The target is a bacterial PqqD family protein.

Target sequence: MSTVMGKRVKKVSQNYMDTVMHHNPEYKWSVNEDGIVVIDVINKGIHHKIAQKFFHKPETSHISLDKHGSKLWISIDGSKTVYDILNIMSDAFPDEKKYMLNRVIAFMQTLQNNKFIYADTNKKQQ

Starting minibinder sequence: VEKELELMKLKNKMIQLDFDIHGTEGDLEQAEDEGNKEAAAKAQSKLDKLQKAMAEAQKEYNEVAQ

Predicted starting complex, target first:
């Protein structure tokens, strides 16, 4: 009884795990004394012309990551794949290795969806 | 202009909630798998509050956006 389990060379290997991620440089960030990353999100819009002349800076929102998200964020350096970052996270939190893939994927997708990071791949043009 | 700023504030609040929800879901999964009932109850209570806050933020966003 032969089983071909749908392992396809390259097709499914799209492969999110081989993707290299970059911080979006529009978002400044810092690390507080507890090692927590805080991402500064400037509330942009139609205000930038006026703000540069007469007004205070636009309001800034602060997104605080937890200890896992902070380590993940710092590990993104424009040269590491998602797989490399999974390994870094598993080494940093060895008691949580069983759960780390789910944490990494969820955080990466949230970061990507909100444009805090972007993928370094040659994309199909549209 | 005030409407646009309010939507952006609500969006950023939902982004913070989304990160907090995912982190808490991970904590819950680990606590349940390890049989840590106290940690699981704490994580579940936090997750319930976060999901309620997210639902409220989404509702407010939709009302402002219309």
């Amino acid at each position: 009884m032969s089983t071909v389990m749908g392992k396809r060379v390259k097709k499914v290997s799209q492969n999110y795990m081989d993707t290299v991620m970059h911080h979006n440089p529009e978002y400044k960030w810092s690390v507080n004394e507890d090692g927590i990353v805080v991402i500064d999100v400037i509330n942009k819009g139609i205000h930038h012309k006026i703000a540069q002349k007469f007004f205070h800076k636009p309001e800034t929102s602060h997104i605080s990551l937890d200890k896992h998200g902070s380590k993940l964020w710092i590990s993104i350096d424009g040269s590491k794949t998602v797989y490399d970052i999974l390994n870094i996270m598993s080494d940093a939190f060895p008691d949580e290795k069983k759960y780390m893939l789910n944490r990494v994927i969820a955080f990466m997708q949230t970061l990507q969806n909100n444009k805090f990071i972007y993928a370094d791949t040659n994309k199909k043009q549209q | 202009v005030e409407k646009e700023l309010e939507l952006m504030k609500l969006k950023n609040k939902m982004i913070q909630l989304d990160f907090d929800i995912h982190g808490t879901e991970g904590d819950l999964e680990q606590a349940e798998d390890e049989g840590n009932k106290e940690a699981a109850a704490k994580a579940q209570s936090k997750l319930d509050k976060l999901q309620k806050a997210m639902a409220e933020a989404q509702k407010e966003y939709n009302e402002v956006a219309q």

All structures here are computer models, and the effects on binding are predicted from them rather than measured.

## Mutant 1: L5E, Q16M

The predicted affinity conferred by binder replacements L5E and Q16M trails that of the starting design, which remains the baseline until a mutant surpasses it. L5 only grazes target N43, whereas E5 sits near target E59, probably repelling it. M16 still rests on target I63 but loses Q16's hydrogen bond to the target's S64 backbone.

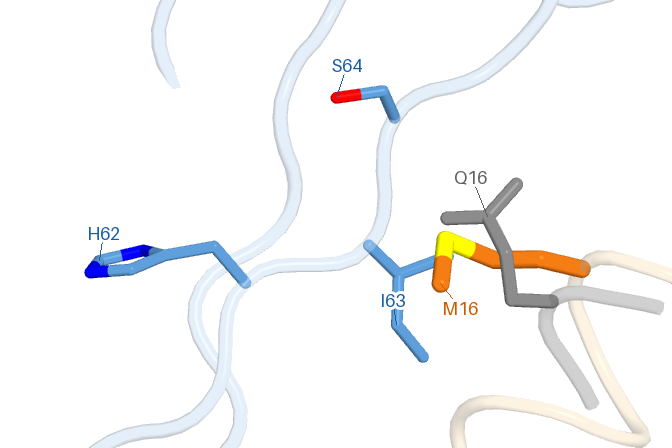
Q16M beside target H62, I63 and S64, with the old side chain gray, the new one orange and target residues blue. Each close-up shows one of several predicted models, with close polar atoms joined by dashes; the text follows the consensus of the predictions, so the two can differ.

## Mutant 2: I15N, Q16I, F19Y

With I15N, Q16I and F19Y, interaction is predicted to be strongly disfavoured. No reliable pose emerges. In the baseline, I15 and F19 cover a hydrophobic target patch around I63 and F116, where added polar groups may be costly to bury.

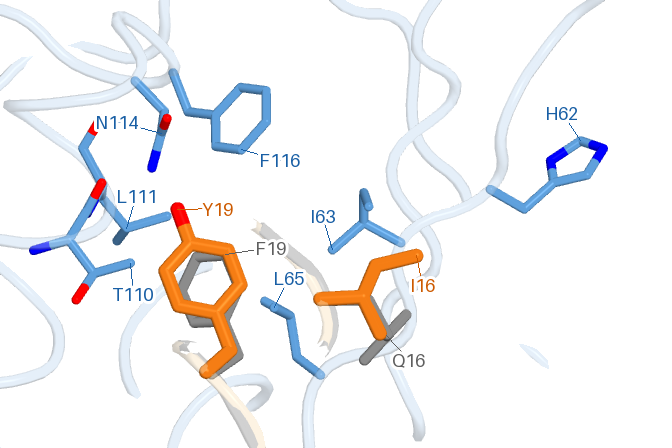
F19Y and Q16I laid onto the baseline pose, near target I63, L65 and F116.

## Mutant 3: F19I, D33Y

The F19I, D33Y mutant's affinity is estimated to be far below the baseline's. The binder sits differently: I19 lacks F19's contacts with target L65, F107, T110 and L111, while Y33 meets target I50 in place of D33's salt bridge to target K98.

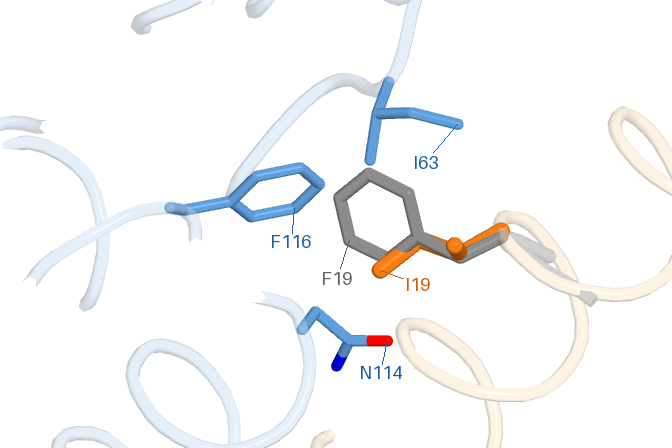
F19I near target I63, N114 and F116, with the old binder laid onto the new pose.

## Mutant 4: K9R, F19Y

The computed affinity with K9R and F19Y falls short of the baseline's. R9 keeps the positive charge but loses the salt bridge to target E59. Y19 hydrogen-bonds to target D66 and G69 while leaving I63, L111 and F116, possibly a poor exchange for hydrophobic burial.

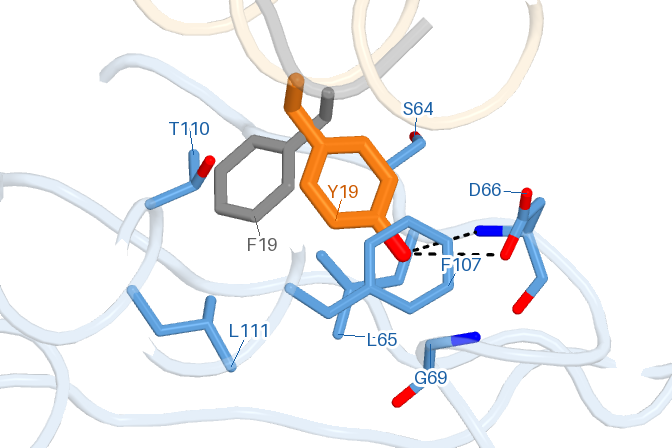
F19Y among target L65, D66, G69 and F107.

## Mutant 5: F19M, D27N

Under F19M and D27N, binding is expected to be heavily disfavoured. Flexible M19 reaches most of the ring's former partners but misses target F107. Neutral N27 reduces the salt bridge with target R103 to a hydrogen bond. Either loss could matter.

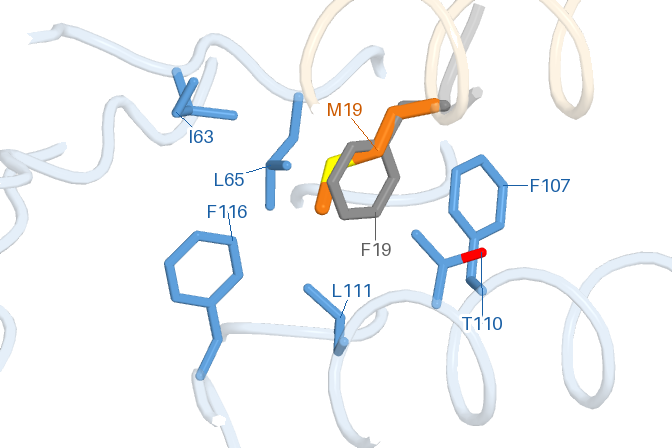
F19M among target I63, L65, F107 and F116.

## Mutant 6: K9F, F19M, G23Q

Affinity with K9F, F19M and G23Q is estimated to be much lower than the baseline's. The binder's placement is uncertain, but F9 cannot form the salt bridge to target E59, and Q23 may crowd a spot where glycine just brushes target D66, R103 and F107.

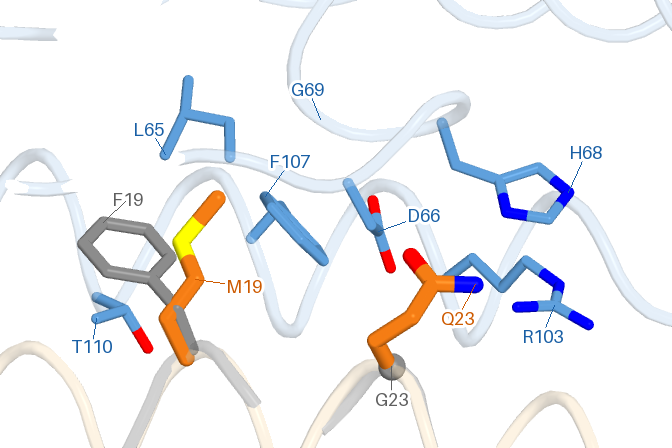
F19M and G23Q laid onto the baseline pose, near target D66, R103 and F107.

## Mutant 7: M8S, Q30Y

The predicted affinity conferred by M8S and Q30Y exceeds the baseline's, and both are carried forward. M8 merely leans on target N43, whereas small, polar S8 also hydrogen-bonds to it and to the target's K44 backbone. Y30 lies against target D95 and E96 rather than E96 and Y99, and binder E4 gains contact with target G45. The new hydrogen bonds plausibly help, although neither replacement is tested alone.

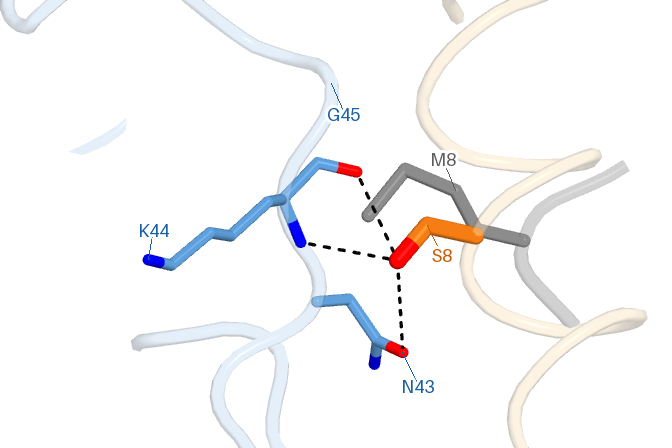
M8S beside target N43, K44 and G45.

## Mutant 8: I15S, G23E

With I15S and G23E, the modelled interaction is strongly disfavoured. S15 hydrogen-bonds to target N114 but gives up isoleucine's nonpolar contact with target I63 and F116. G23's backbone hydrogen bond to target R103 disappears, and E23 presses a negative charge against target D66.

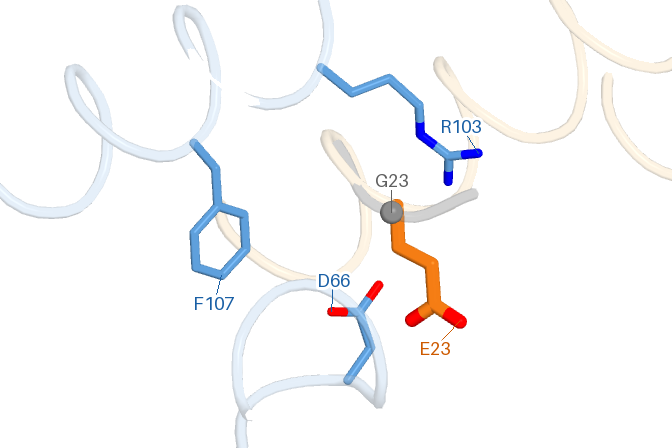
G23E near target D66, R103 and F107.

## Mutant 9: V1S, E29H

The V1S, E29H mutant's affinity is estimated to be higher, making it the new baseline. S1 skims target G45 and I46, where V1 has no lasting contact. H29 stays against target Y99 but loses E29's hydrogen bond to target N102. These contacts do not explain the gain.

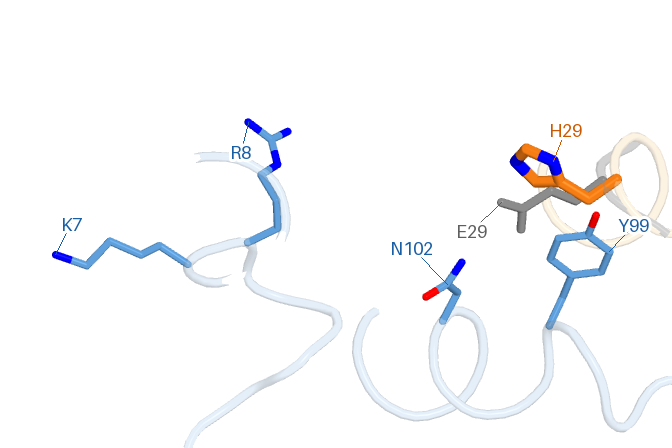
E29H near target R8, Y99 and N102.

## Mutant 10: N12L, I15Q

The computed affinity with N12L and I15Q lags far behind the baseline's. The pose is unresolved. Leucine's side chain cannot reproduce N12's hydrogen bonds to target N43 and S61, and Q15 would bring a polar amide to the hydrophobic patch.

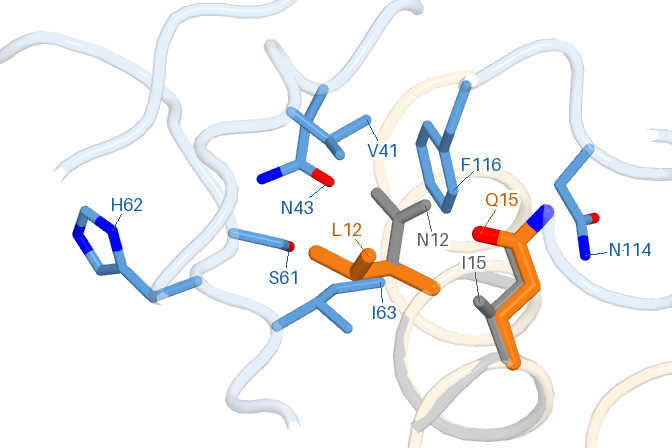
N12L and I15Q laid onto the baseline pose, near target N43, S61, I63 and F116.

## Mutant 11: S8W, F19R

Under S8W and F19R, interaction is predicted to be sharply disfavoured. Without a dependable pose, we can only infer why: bulky W8 removes the hydroxyl beside target N43, and R19 would bury a charge among nonpolar side chains.

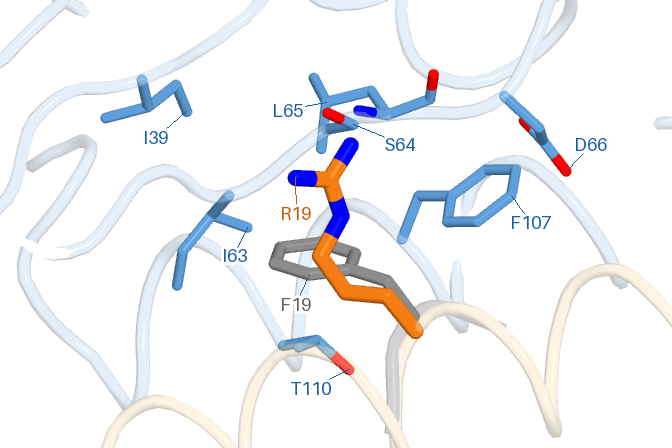
F19R laid onto the baseline pose, near target I63, L65 and F107.

## Mutant 12: L5V, F19I

The L5V, F19I mutant's estimated affinity is far lower than the baseline's. L5 rests on target N43 and E59 and shares a backbone hydrogen bond with target K44; the shorter V5 hardly reaches this area. I19 retains only target L65 and F107, suggesting that hydrophobicity needs the right shape too. Binder S8 also loses its hydrogen bond to N43.

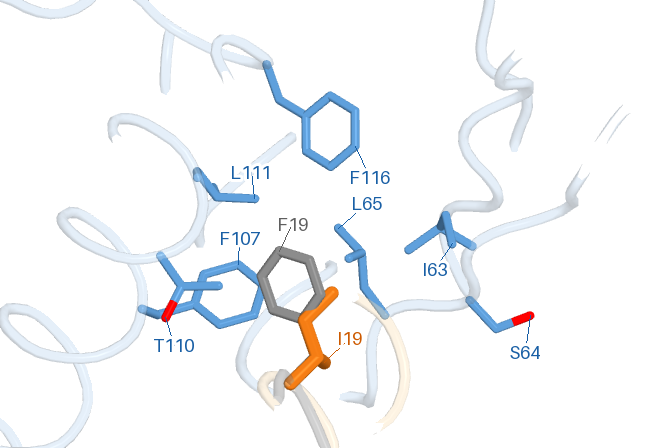
F19I among target I63, L65, F107 and L111.

## Mutant 13: I15L, D18Q, D33Y

The predicted affinity conferred by I15L, D18Q and D33Y roughly equals the baseline's, and none is kept. L15, similar to isoleucine in size and chemistry, preserves contact with target I63, N114 and F116. Q18 loses the hydrogen bond to target T110, and Y33 touches target K98 without a salt bridge. A new hydrogen bond from binder H22 to the target's A106 backbone may compensate.

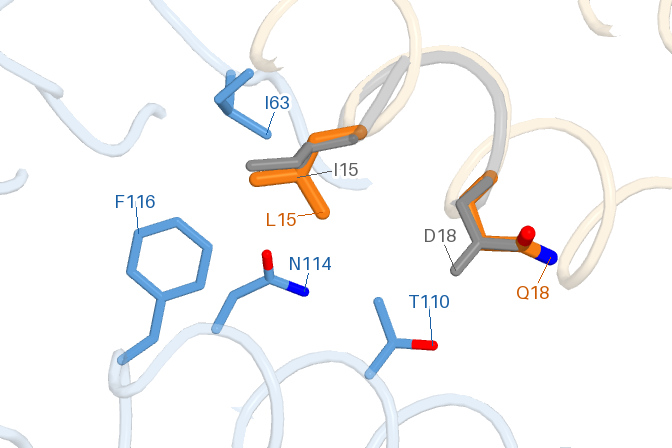
I15L and D18Q beside target I63, T110, N114 and F116.

## Mutant 14: G23E, Y30R

With G23E and Y30R, binding is expected to be strongly disfavoured. This is despite new salt bridges from E23 to target R103 and from R30 to target D95 and E96, where tyrosine previously rests. E23 again approaches the like-charged target D66, and binder F19 loses target F116. Repulsion and disturbed packing may outweigh the added charge pairs.

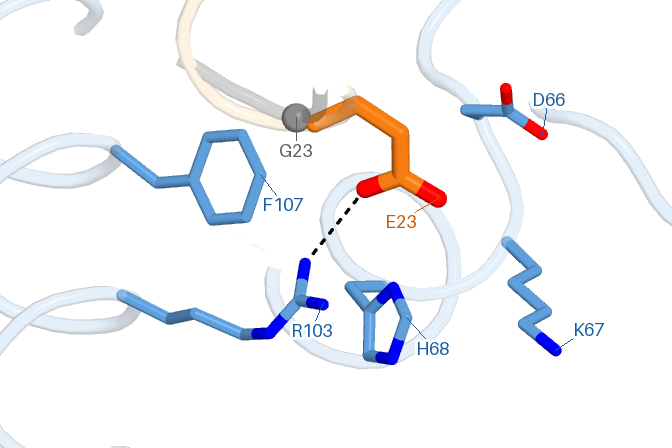
G23E among target D66, H68 and R103.

## Mutant 15: L5H, F19M, G26N

Affinity with L5H, F19M and G26N is estimated to be far below the baseline's. The pose changes: M19 stays on the hydrophobic patch, but H5 now meets target Y99, and N26 grazes target K44. G26's backbone hydrogen bond to target R103 is gone, perhaps because a side chain hinders that close approach.

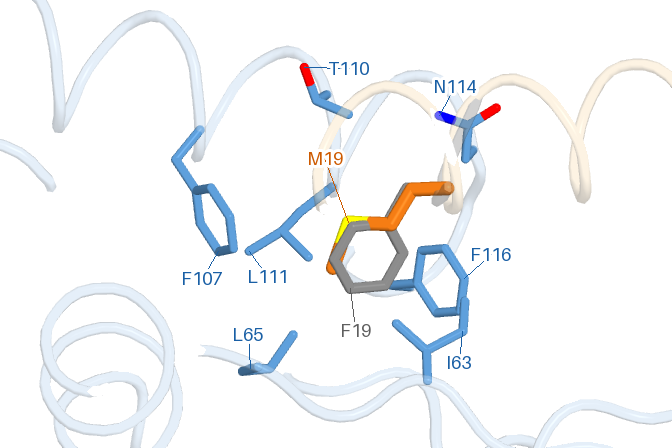
F19M near target I63, F107 and F116, with the old binder laid onto the new pose.

## Mutant 16: D18Q, H22A, H29V

The computed affinity with D18Q, H22A and H29V surpasses the baseline's, and all three are carried forward. D18 and H22 both hydrogen-bond to target T110; in their place, the longer Q18 bonds to target N114 and small A22 nestles against target F107. V29 keeps target Y99 and adds target R8. Closer nonpolar packing may help, but the contributions cannot be separated.

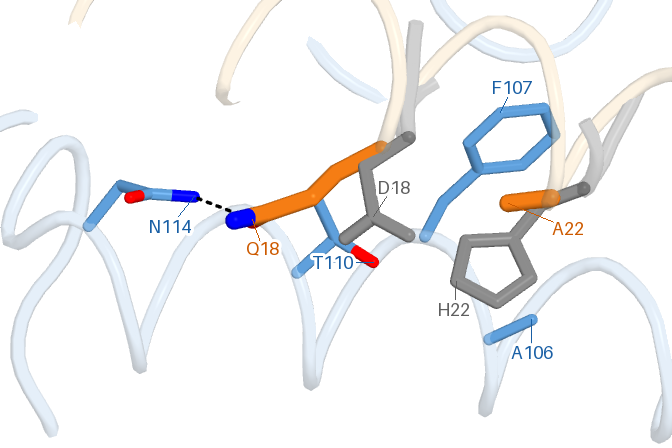
H22A and D18Q beside target F107, T110 and N114.

## Mutant 17: N12Q, G26D

Under N12Q and G26D, the modelled interaction is heavily disfavoured. Q12, one methylene longer, still touches target V41 and S61 but loses the hydrogen bonds to target N43 and S61. D26 forms a salt bridge with target R103 as binder D27 loses its own, suggesting competition. Binder A22 and V29 also part from target F107 and R8, respectively.

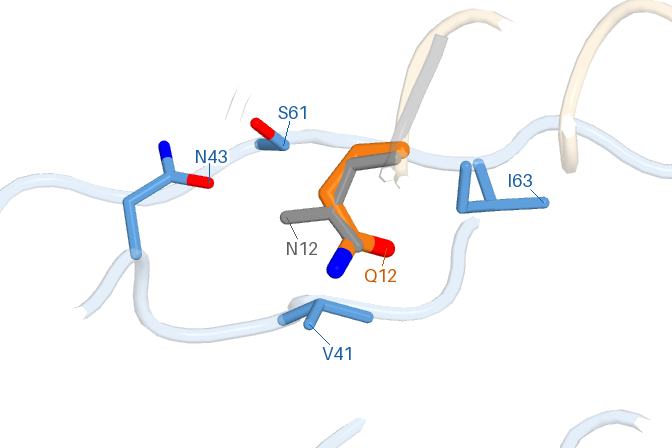
N12Q beside target V41, N43 and S61.

## Mutant 18: Q16I, F19S, D27F

The Q16I, F19S, D27F mutant's affinity is estimated to be much lower than the baseline's. No trustworthy pose is found. The replacements remove the amide bonded to target S64, the ring on the hydrophobic patch and the charge paired with target R103, any of which may contribute.

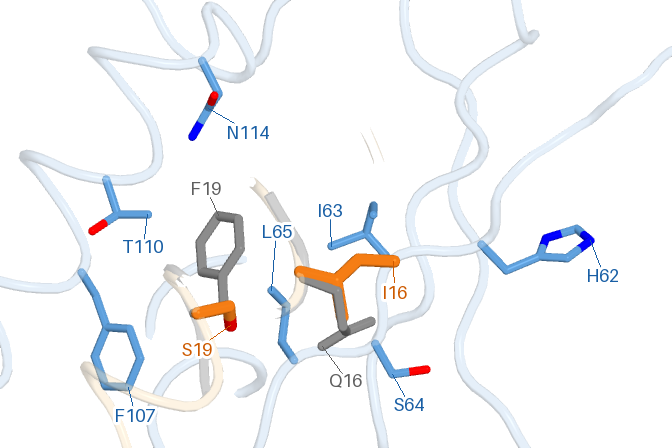
F19S and Q16I laid onto the baseline pose, near target I63, S64 and L65.

## What the target wants

Mutant 16 is the best overall, with predicted binding far better than the start's. It carries V1S, M8S, D18Q, H22A, E29V and Q30Y.

Final sequence: SEKELELSKLKNKMIQLQFDIAGTEGDLVYAEDEGNKEAAAKAQSKLDKLQKAMAEAQKEYNEVAQ

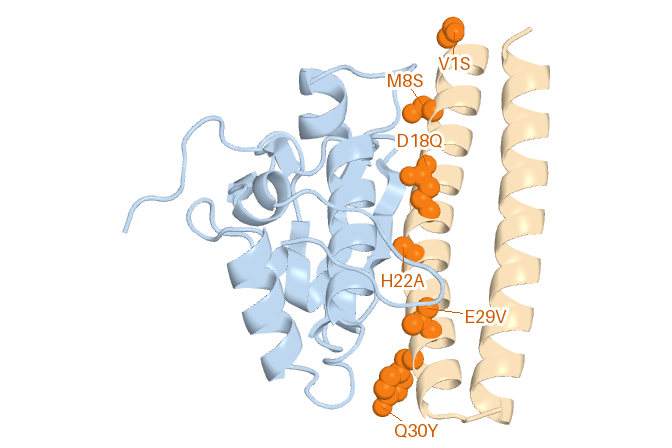
The final complex, with the target pale blue, the binder pale orange and side chains that differ from the start as orange spheres.

The predictions favour a binder whose first helix presents a hydrophobic centre. F19 covers target I63, L65, T110, L111 and F116, supported by isoleucine, or perhaps leucine, at position 15. Every mutant replacing F19 is predicted to bind worse, although each has other replacements too.

On one side, the favoured binder residues are polar: S8 and N12 hydrogen-bond around target N43, Q16 reaches the target's S64 backbone, and K9 pairs with target E59. On the other, glycines at 23 and 26 let the backbone approach target R103, which pairs with binder D27. The best design also sets Q18 against target N114, A22 against target F107, and V29, Y30 and D33 along the target loop from D95 to Y99.

The predictions argue against polar residues at binder position 15, added side chains at 23 or 26, and acids near target D66 or E59. They favour preserving the central packing and N12's hydrogen bonds over adding salt bridges at their expense.